Fitting an antibody to a loop and helix of TatB

How does an antibody grip a loop with few large side chains, next to a helix that mixes greasy and charged ones? This site on the bacterial preprotein translocase subunit TatB poses that problem. Every structure and binding outcome here is computed, and none is measured.

Target sequence: MDSSVVDTRGLSCPQPVIKTINEIKKGEKKEITVLVDSDTARENISRALDAQGWKVLDVQPEDSGYKIKIGKK

Starting antibody Fv: VH: QVQLVQSGAEVVKPGASVKVSCKASGYTITDYAMHWVRQAPGQGLEWIGSIFAKYNLINYAQKFQGRATLTVDTSISTAYMELSRLRSDDTAVYYCTRTDYEGTYSLDVWGKGTTVTVSS VL: DIVMTQTPLSLSVTPGQPASISCKSSQSVLDSDGDNLLSWYLQKPGQSPQSLIYKASNRASGVPDRFSGSGSGTDFTLKISRVEAEDVGVYYCGQIYSLPRTFGSGTKVEIK

Co-folded model of the target and the binder:
């Protein structure tokens, strides 16, 4: 499996973005799944991905939040 | 020594815009989020928004969405807050202040404030 | 928005006596890593705010040990064990758990 999961639920802005970018910078995975519990976190991650050369691949609702797949452009 | 040095007082007319600067020294401006907080005469503290340049994150309080614009010029280590369509109730002292989201998670350094007076 | 309610709104203290200030948030500011993202600030007369306490109970650098913070979740307290003349000003609690960032209305501390 060439993917990892970053669970950011229950964390304050901007931790969802920080943890996601840190996982990208490890350079170990082609896909990352990010768990978030707000629209704001989802939007902030999507916005931050451009500078990293990554994009949102899929978004699925999960509980009161989202399961987001991201990958390299 | 960590410092935030703000631009001088402004007197502006209703309907105009103001742009306040905040020069950071003693640290790398992109490593910390910069917040803007205002205080009307005799009132408490009101958060306007924040910019975290390292992660391209900009957030505004809903009240200021569409009126406030936060930017950072990393080449001169300076943050800016521009507030448009000014009204008399925008008269306040405007502070820049920073947060270390990997450390204290608090507004740990404050500028001395910039007085903006909106006068008809 | 998380509403921060401070009590009392003002406090007149004889020098050397203790002071206690309460801050209650309308929602928990405890994150899933176990940190209470609640801070205390002092604004001395004519000055900008300065950090006193972060993460509910940690003193900021240079803050005397007569200042202490406690509490978790929604209920927080700042205590000054012996008030000195230099402690006069307005004390604010503030949270950076949720957007927008919000502050209490302040507690004015005076010497009588």

Numbering runs sequentially along each chain. Antibody residues are marked heavy or light; all others are the target's. The site joins a loop, Arg9 to Pro14, with a helical face from Gln15 to Lys25 and nearby Asn44. Each trial alters the template, meaning the best design so far.

Is light Asp31Gly, in CDR-L1, a change to keep or cut, or is it indifferent? Cut; predicted binding worsens. Both residues only graze Gly10, but the backbones of light Ile96 and Tyr97 lose their hydrogen bonds to Ser12. Flexible glycine may unsettle the neighboring loops.

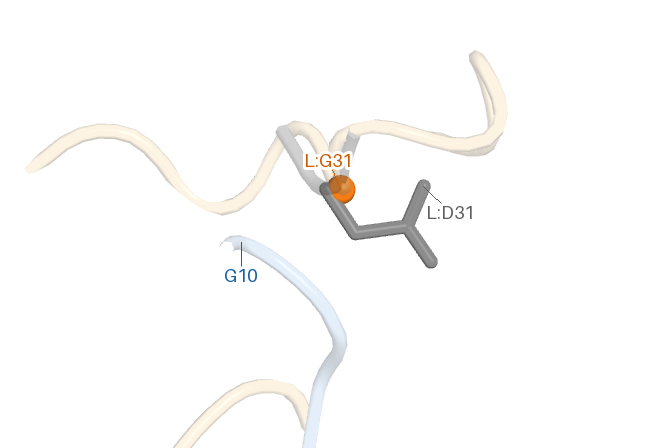
Light Asp31Gly near Gly10, with the old side chain gray, the new one orange and target residues blue. Throughout, dashed lines are the polar contacts of just the one model drawn; the text counts only contacts that most of the models share.

What is the predicted binding consequence of light Ser32Leu? Decline. This CDR-L1 serine hydrogen-bonds to the Arg9 backbone. Leucine preserves the backbone bond and packing with Gly10, but has no hydroxyl to offer Arg9, which probably contributes to the loss.

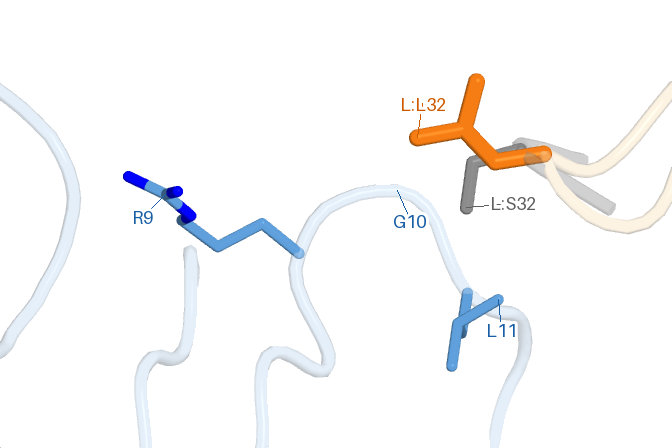
Light Ser32Leu with target Arg9, Gly10 and Leu11.

Does light Asp33Ser leave the target bound more firmly than the template does? No, about as firmly, by prediction. The CDR-L1 aspartate rests against Leu11, while serine finds no lasting contact. Gains elsewhere, including heavy Phe52 and Tyr101 reaching Ile18, may compensate. The template stands.

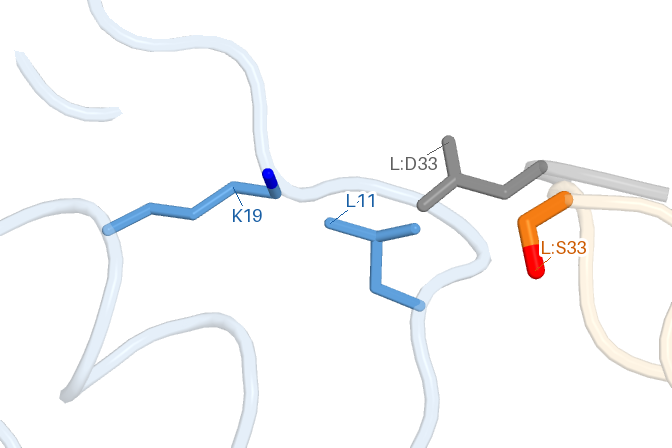
Light Asp33Ser with target Leu11 and Lys19.

Where does light Tyr97Gly belong: stronger binder, weaker binder or no change? Weaker binder, as modelled. This CDR-L3 position trades a backbone hydrogen bond to Ser12 for one to Cys13, and CDR-L1 loses contacts with Arg9 and Leu11. A substantial side chain may help brace both light loops.

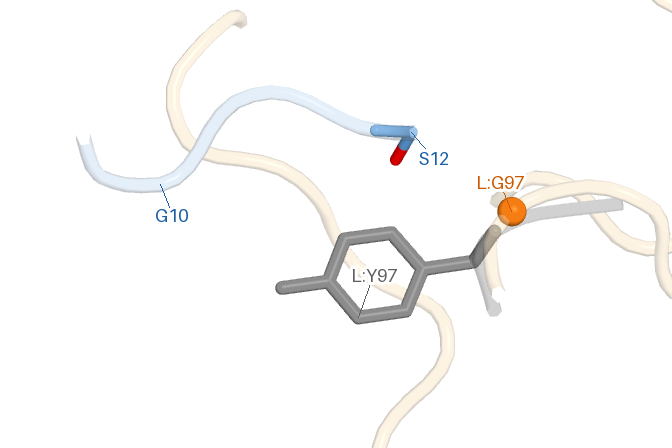
Light Tyr97Gly with target Gly10 and Ser12.

What is the call on light Ser98Gly, also in CDR-L3? Keep; predicted binding improves, and this becomes the template. Neither residue contacts the target consistently, so contacts do not explain the gain. Glycine may allow an easier turn.

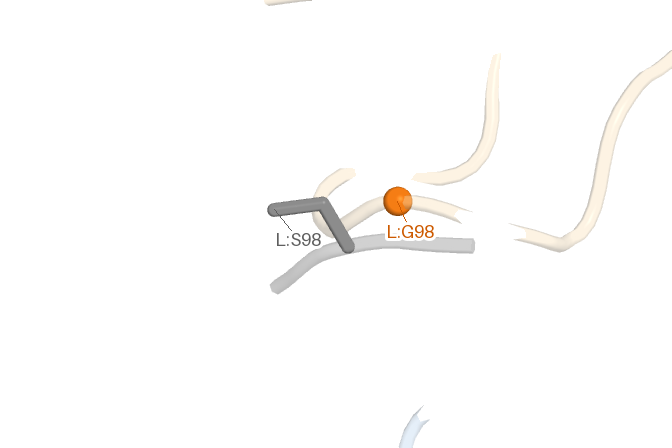
Light Ser98Gly, with no target residue close enough to draw.

Which word describes the expected effect of heavy Tyr105Ile? Improvement, and it is carried forward. The CDR-H3 tyrosine leans on Gln15, which isoleucine only brushes. Heavy Glu102 now meets Ile18 and hydrogen-bonds to Asn22, although light Ile96 and Tyr97 lose their bonds to Ser12. The smaller hydrophobic residue may let CDR-H3 settle against the helix.

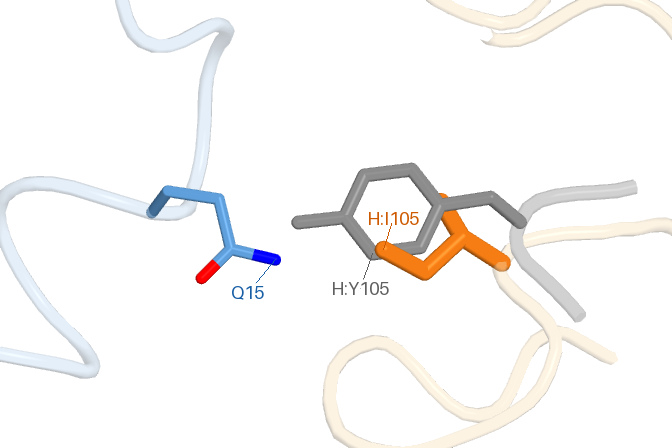
Heavy Tyr105Ile beside target Gln15.

Would heavy Tyr101Ile/light Tyr97Leu hold the target more firmly? No, far less firmly in the model. In CDR-H3, heavy Ile101 preserves the tyrosine's packing against Pro14 and Ile18 and its backbone bond to Gln15. Light Leu97 sits closer against Ser12, while heavy Tyr55 leaves Ile18 and heavy Leu57 leaves Pro14. Neither change can be blamed alone.

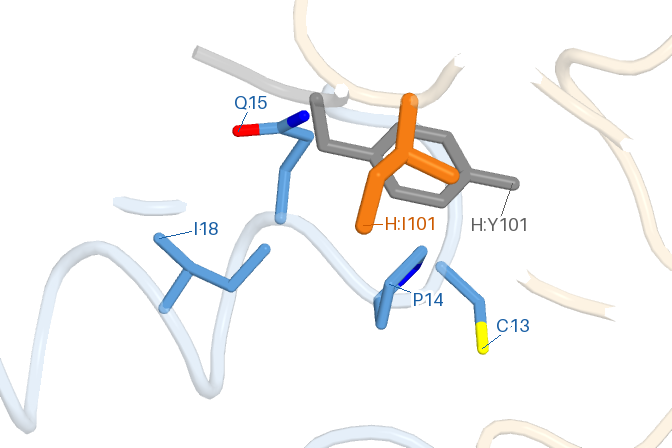
Heavy Tyr101Ile with target Cys13, Pro14, Gln15 and Ile18.

Does heavy Glu102Gly sort as stronger, weaker or unchanged? Weaker in predicted binding. The CDR-H3 glutamate lays its carbon chain against Ile18 and hydrogen-bonds to Asn22, suiting both the greasy and polar parts of the helix. Glycine does neither, which likely explains the drop.

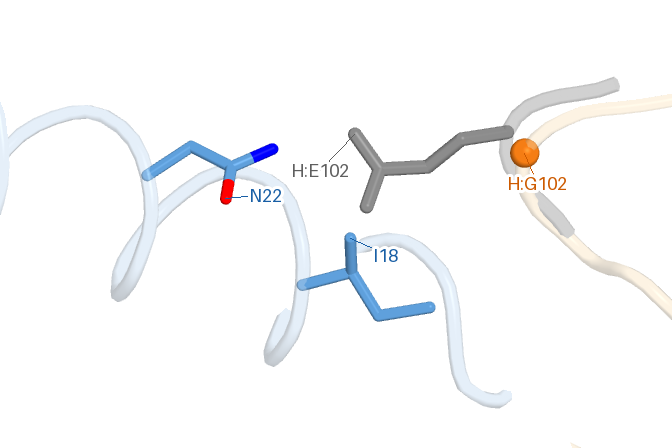
Heavy Glu102Gly with target Ile18 and Asn22.

Keep, cut or indifferent for heavy Phe52Ile? Cut; computed binding worsens. The CDR-H2 phenylalanine spans Pro14 and Ile18. Isoleucine reaches only Pro14, and heavy Leu57 slips off that proline. A broad aromatic face seems to cover this patch better.

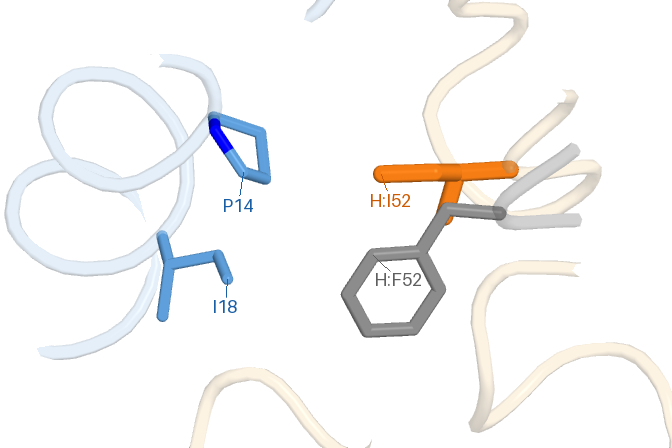
Heavy Phe52Ile with target Pro14 and Ile18.

What effect is predicted for heavy Tyr55Leu? None to speak of, so the template stays. This CDR-H2 tyrosine covers Val17, Ile18 and Ile21, whereas leucine touches only Val17. Heavy Lys54 also moves away from the like charge of Lys25, perhaps offsetting the lost packing.

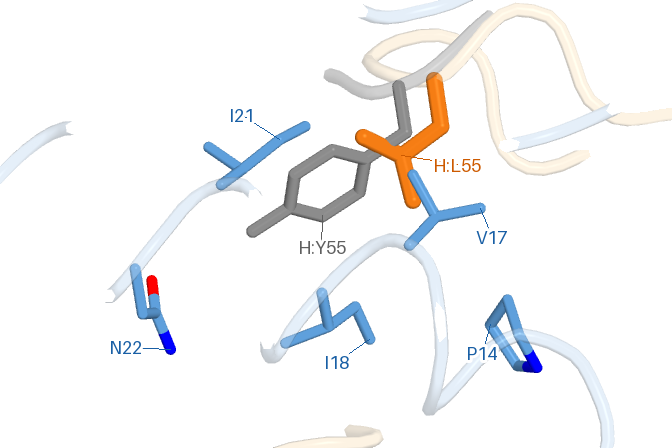
Heavy Tyr55Leu with target Pro14, Val17, Ile18, Ile21 and Asn22.

Is the target held more firmly with light Ile96Leu/Tyr97Met? Yes, the prediction is firmer binding, and both enter the template. Before and after, these CDR-L3 positions only skim Ser12, with light 97 also near Gly10. The contacts leave the gain unexplained, and neither change earns separate credit.

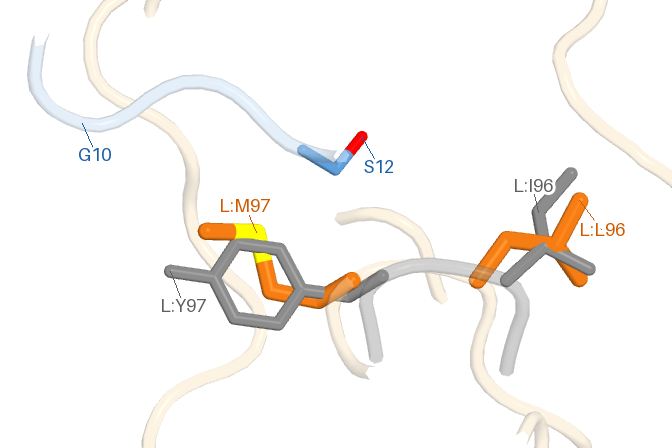
Light Ile96Leu/Tyr97Met with target Gly10 and Ser12.

Which bin takes heavy Tyr101Gly: stronger, weaker or no change? Weaker, as computed. Glycine gives up the packing against Pro14 and Ile18 and the backbone bond to Gln15. Heavy Glu102 takes over that bond but leaves Ile18, and light Asp33 loses a salt bridge to Lys19. New hydrogen bonds to Ser12 apparently cannot replace the ring.

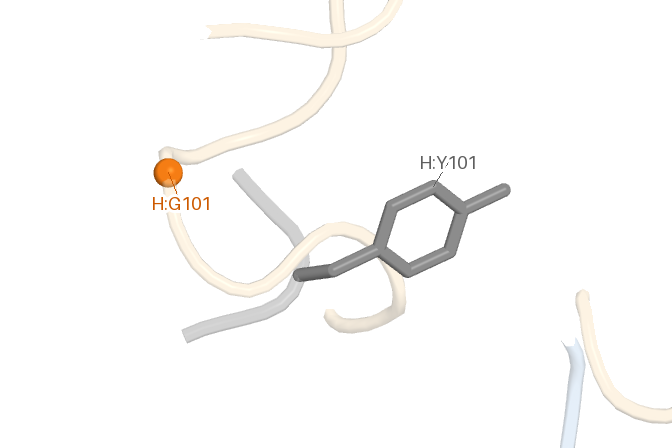
Heavy Tyr101Gly, with the old binder laid onto the new pose and no target residue close enough to draw.

Should heavy Ile105Thr be kept or cut, or does it not matter? Cut; modelled binding worsens. Threonine loses the faint touch on Gln15, and heavy Tyr101 lets go of Pro14 and its bond to Gln15. Since isoleucine outdoes both tyrosine and threonine, a medium hydrophobic side chain may best support this loop.

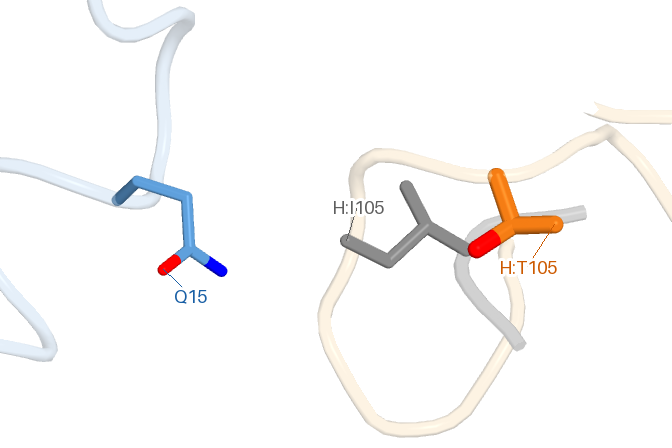
Heavy Ile105Thr beside target Gln15.

What verdict sums up heavy Phe52Ala? Decline, in predicted binding. Alanine loses the ring's contact with Pro14, and heavy Glu102 comes off Ile18. As with isoleucine, a smaller aliphatic group seems a poor substitute for the ring.

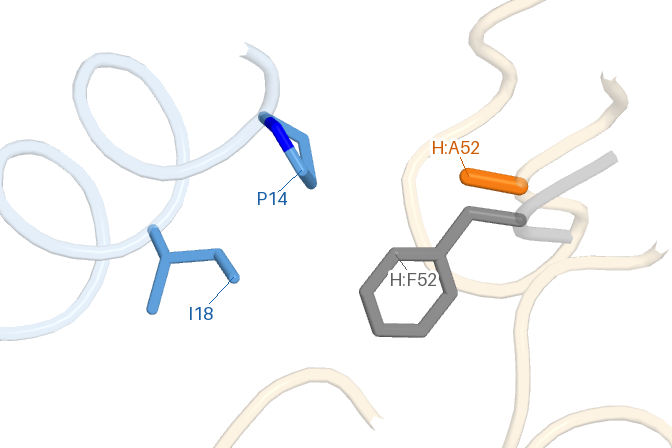
Heavy Phe52Ala with target Pro14 and Ile18.

Does heavy Lys54Tyr/Tyr101Gly tighten the hold on the target? No, the expected hold is far weaker. The pair removes a CDR-H2 positive charge near Lys25 along with the ring against Pro14 and Ile18. The model cannot place this variant reliably, so its contacts are unknown. Heavy Tyr101Gly is already unfavorable alone, and heavy Lys54Tyr does not rescue it.

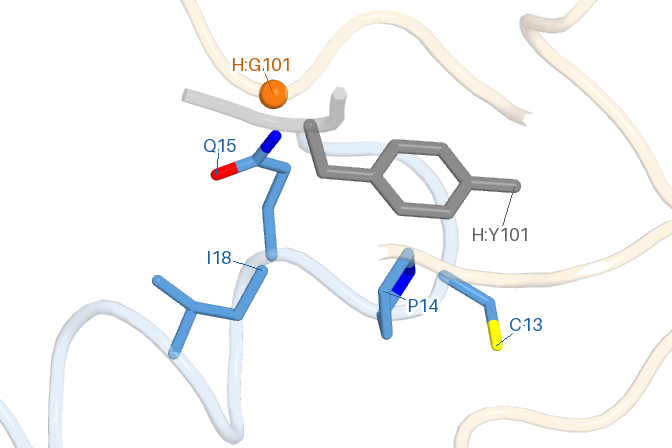
Heavy Tyr101Gly, laid onto the earlier design's pose, with target Cys13, Pro14, Gln15 and Ile18.

Is heavy Tyr55Phe/light Asp31Leu a stronger binder, a weaker one or neither? A far weaker binder, by prediction. Heavy Phe55 still covers Val17, Ile18 and Ile21, and light Leu31 adds Ser12 to the aspartate's contact with Leu11. However, light Asp33 loses Leu11 and its salt bridge to Lys19, and heavy Glu102 leaves Ile18. A disturbed CDR-L1 is plausible, but the changes are not separated.

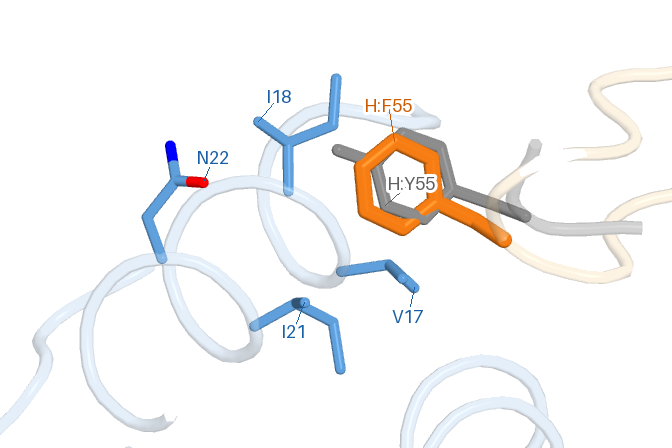
Heavy Tyr55Phe with target Val17, Ile18, Ile21 and Asn22.

What is the verdict on light Ser32Tyr? Cut; predicted binding worsens. In this template the serine hydrogen-bonds to the backbones of Arg9 and Gly10. Tyrosine lies against both but retains only the backbone-to-backbone bond with Gly10. A short polar group seems to suit this turn better than bulk.

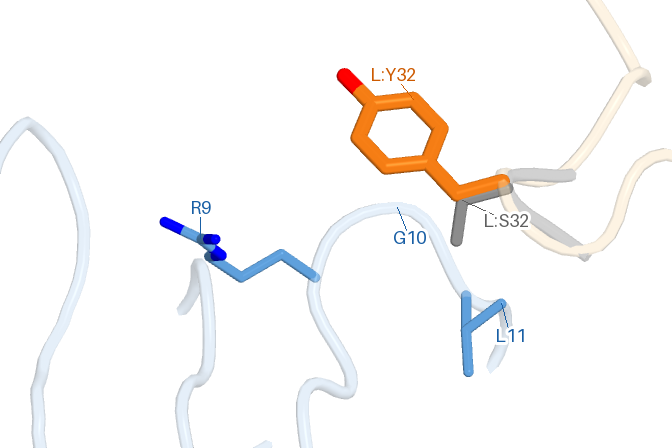
Light Ser32Tyr with target Arg9, Gly10 and Leu11.

How does light Ser32His/Leu96Met fare? Decline, as modelled. Light His32 bonds to the Arg9 backbone and reaches Asp7, but abandons Gly10. Light Met96 grazes Gln15 as well as Ser12, while heavy Tyr101 loses its bond to Gln15. The result fits a preference for serine, though either change could be responsible.

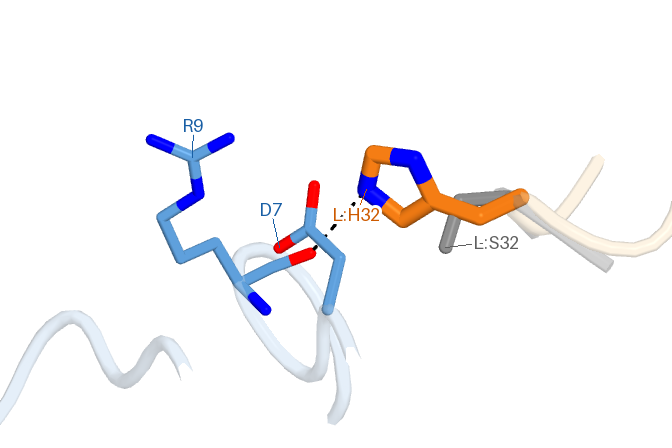
Light Ser32His with target Asp7 and Arg9, the old binder laid onto the new pose.

Which design is best overall? It carries heavy Tyr105Ile and light Ile96Leu/Tyr97Met/Ser98Gly, and is predicted to bind far better than the start, with a confidently modelled interface.

Final antibody Fv: VH: QVQLVQSGAEVVKPGASVKVSCKASGYTITDYAMHWVRQAPGQGLEWIGSIFAKYNLINYAQKFQGRATLTVDTSISTAYMELSRLRSDDTAVYYCTRTDYEGTISLDVWGKGTTVTVSS VL: DIVMTQTPLSLSVTPGQPASISCKSSQSVLDSDGDNLLSWYLQKPGQSPQSLIYKASNRASGVPDRFSGSGSGTDFTLKISRVEAEDVGVYYCGQLMGLPRTFGSGTKVEIK

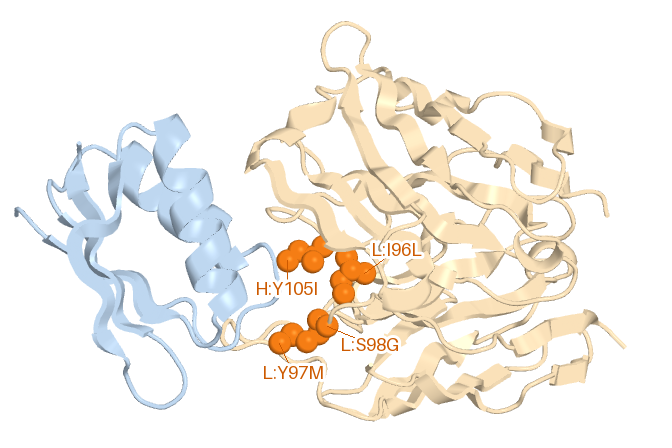
The final complex, target pale blue and binder pale orange, with side chains that differ from the start as orange spheres.

What does this target want from a binder? Against Pro14 and Ile18, the predictions favor aromatic rings at heavy 52 and 101, with heavy Glu102 reaching across Ile18 to Asn22. Heavy Tyr55 and Leu57 cover the hydrophobic surface around Val17, though leucine is tolerated at heavy 55. Along the target loop, they favor a small hydrogen-bonding serine at light 32 and retaining light Asp31. Light Asp33 pairs with Lys19, though serine does about as well in the starting design. Light Leu99 and Arg101 hold Cys13 but are untested.

At the edge of the interface, the predictions favor isoleucine at heavy 105, glycine at light 98, and light Leu96 with Met97 as a pair. They argue against shrinking heavy Phe52, bulk at light 32, polar threonine at heavy 105, and glycine at heavy 101 or 102 or light 31 or 97.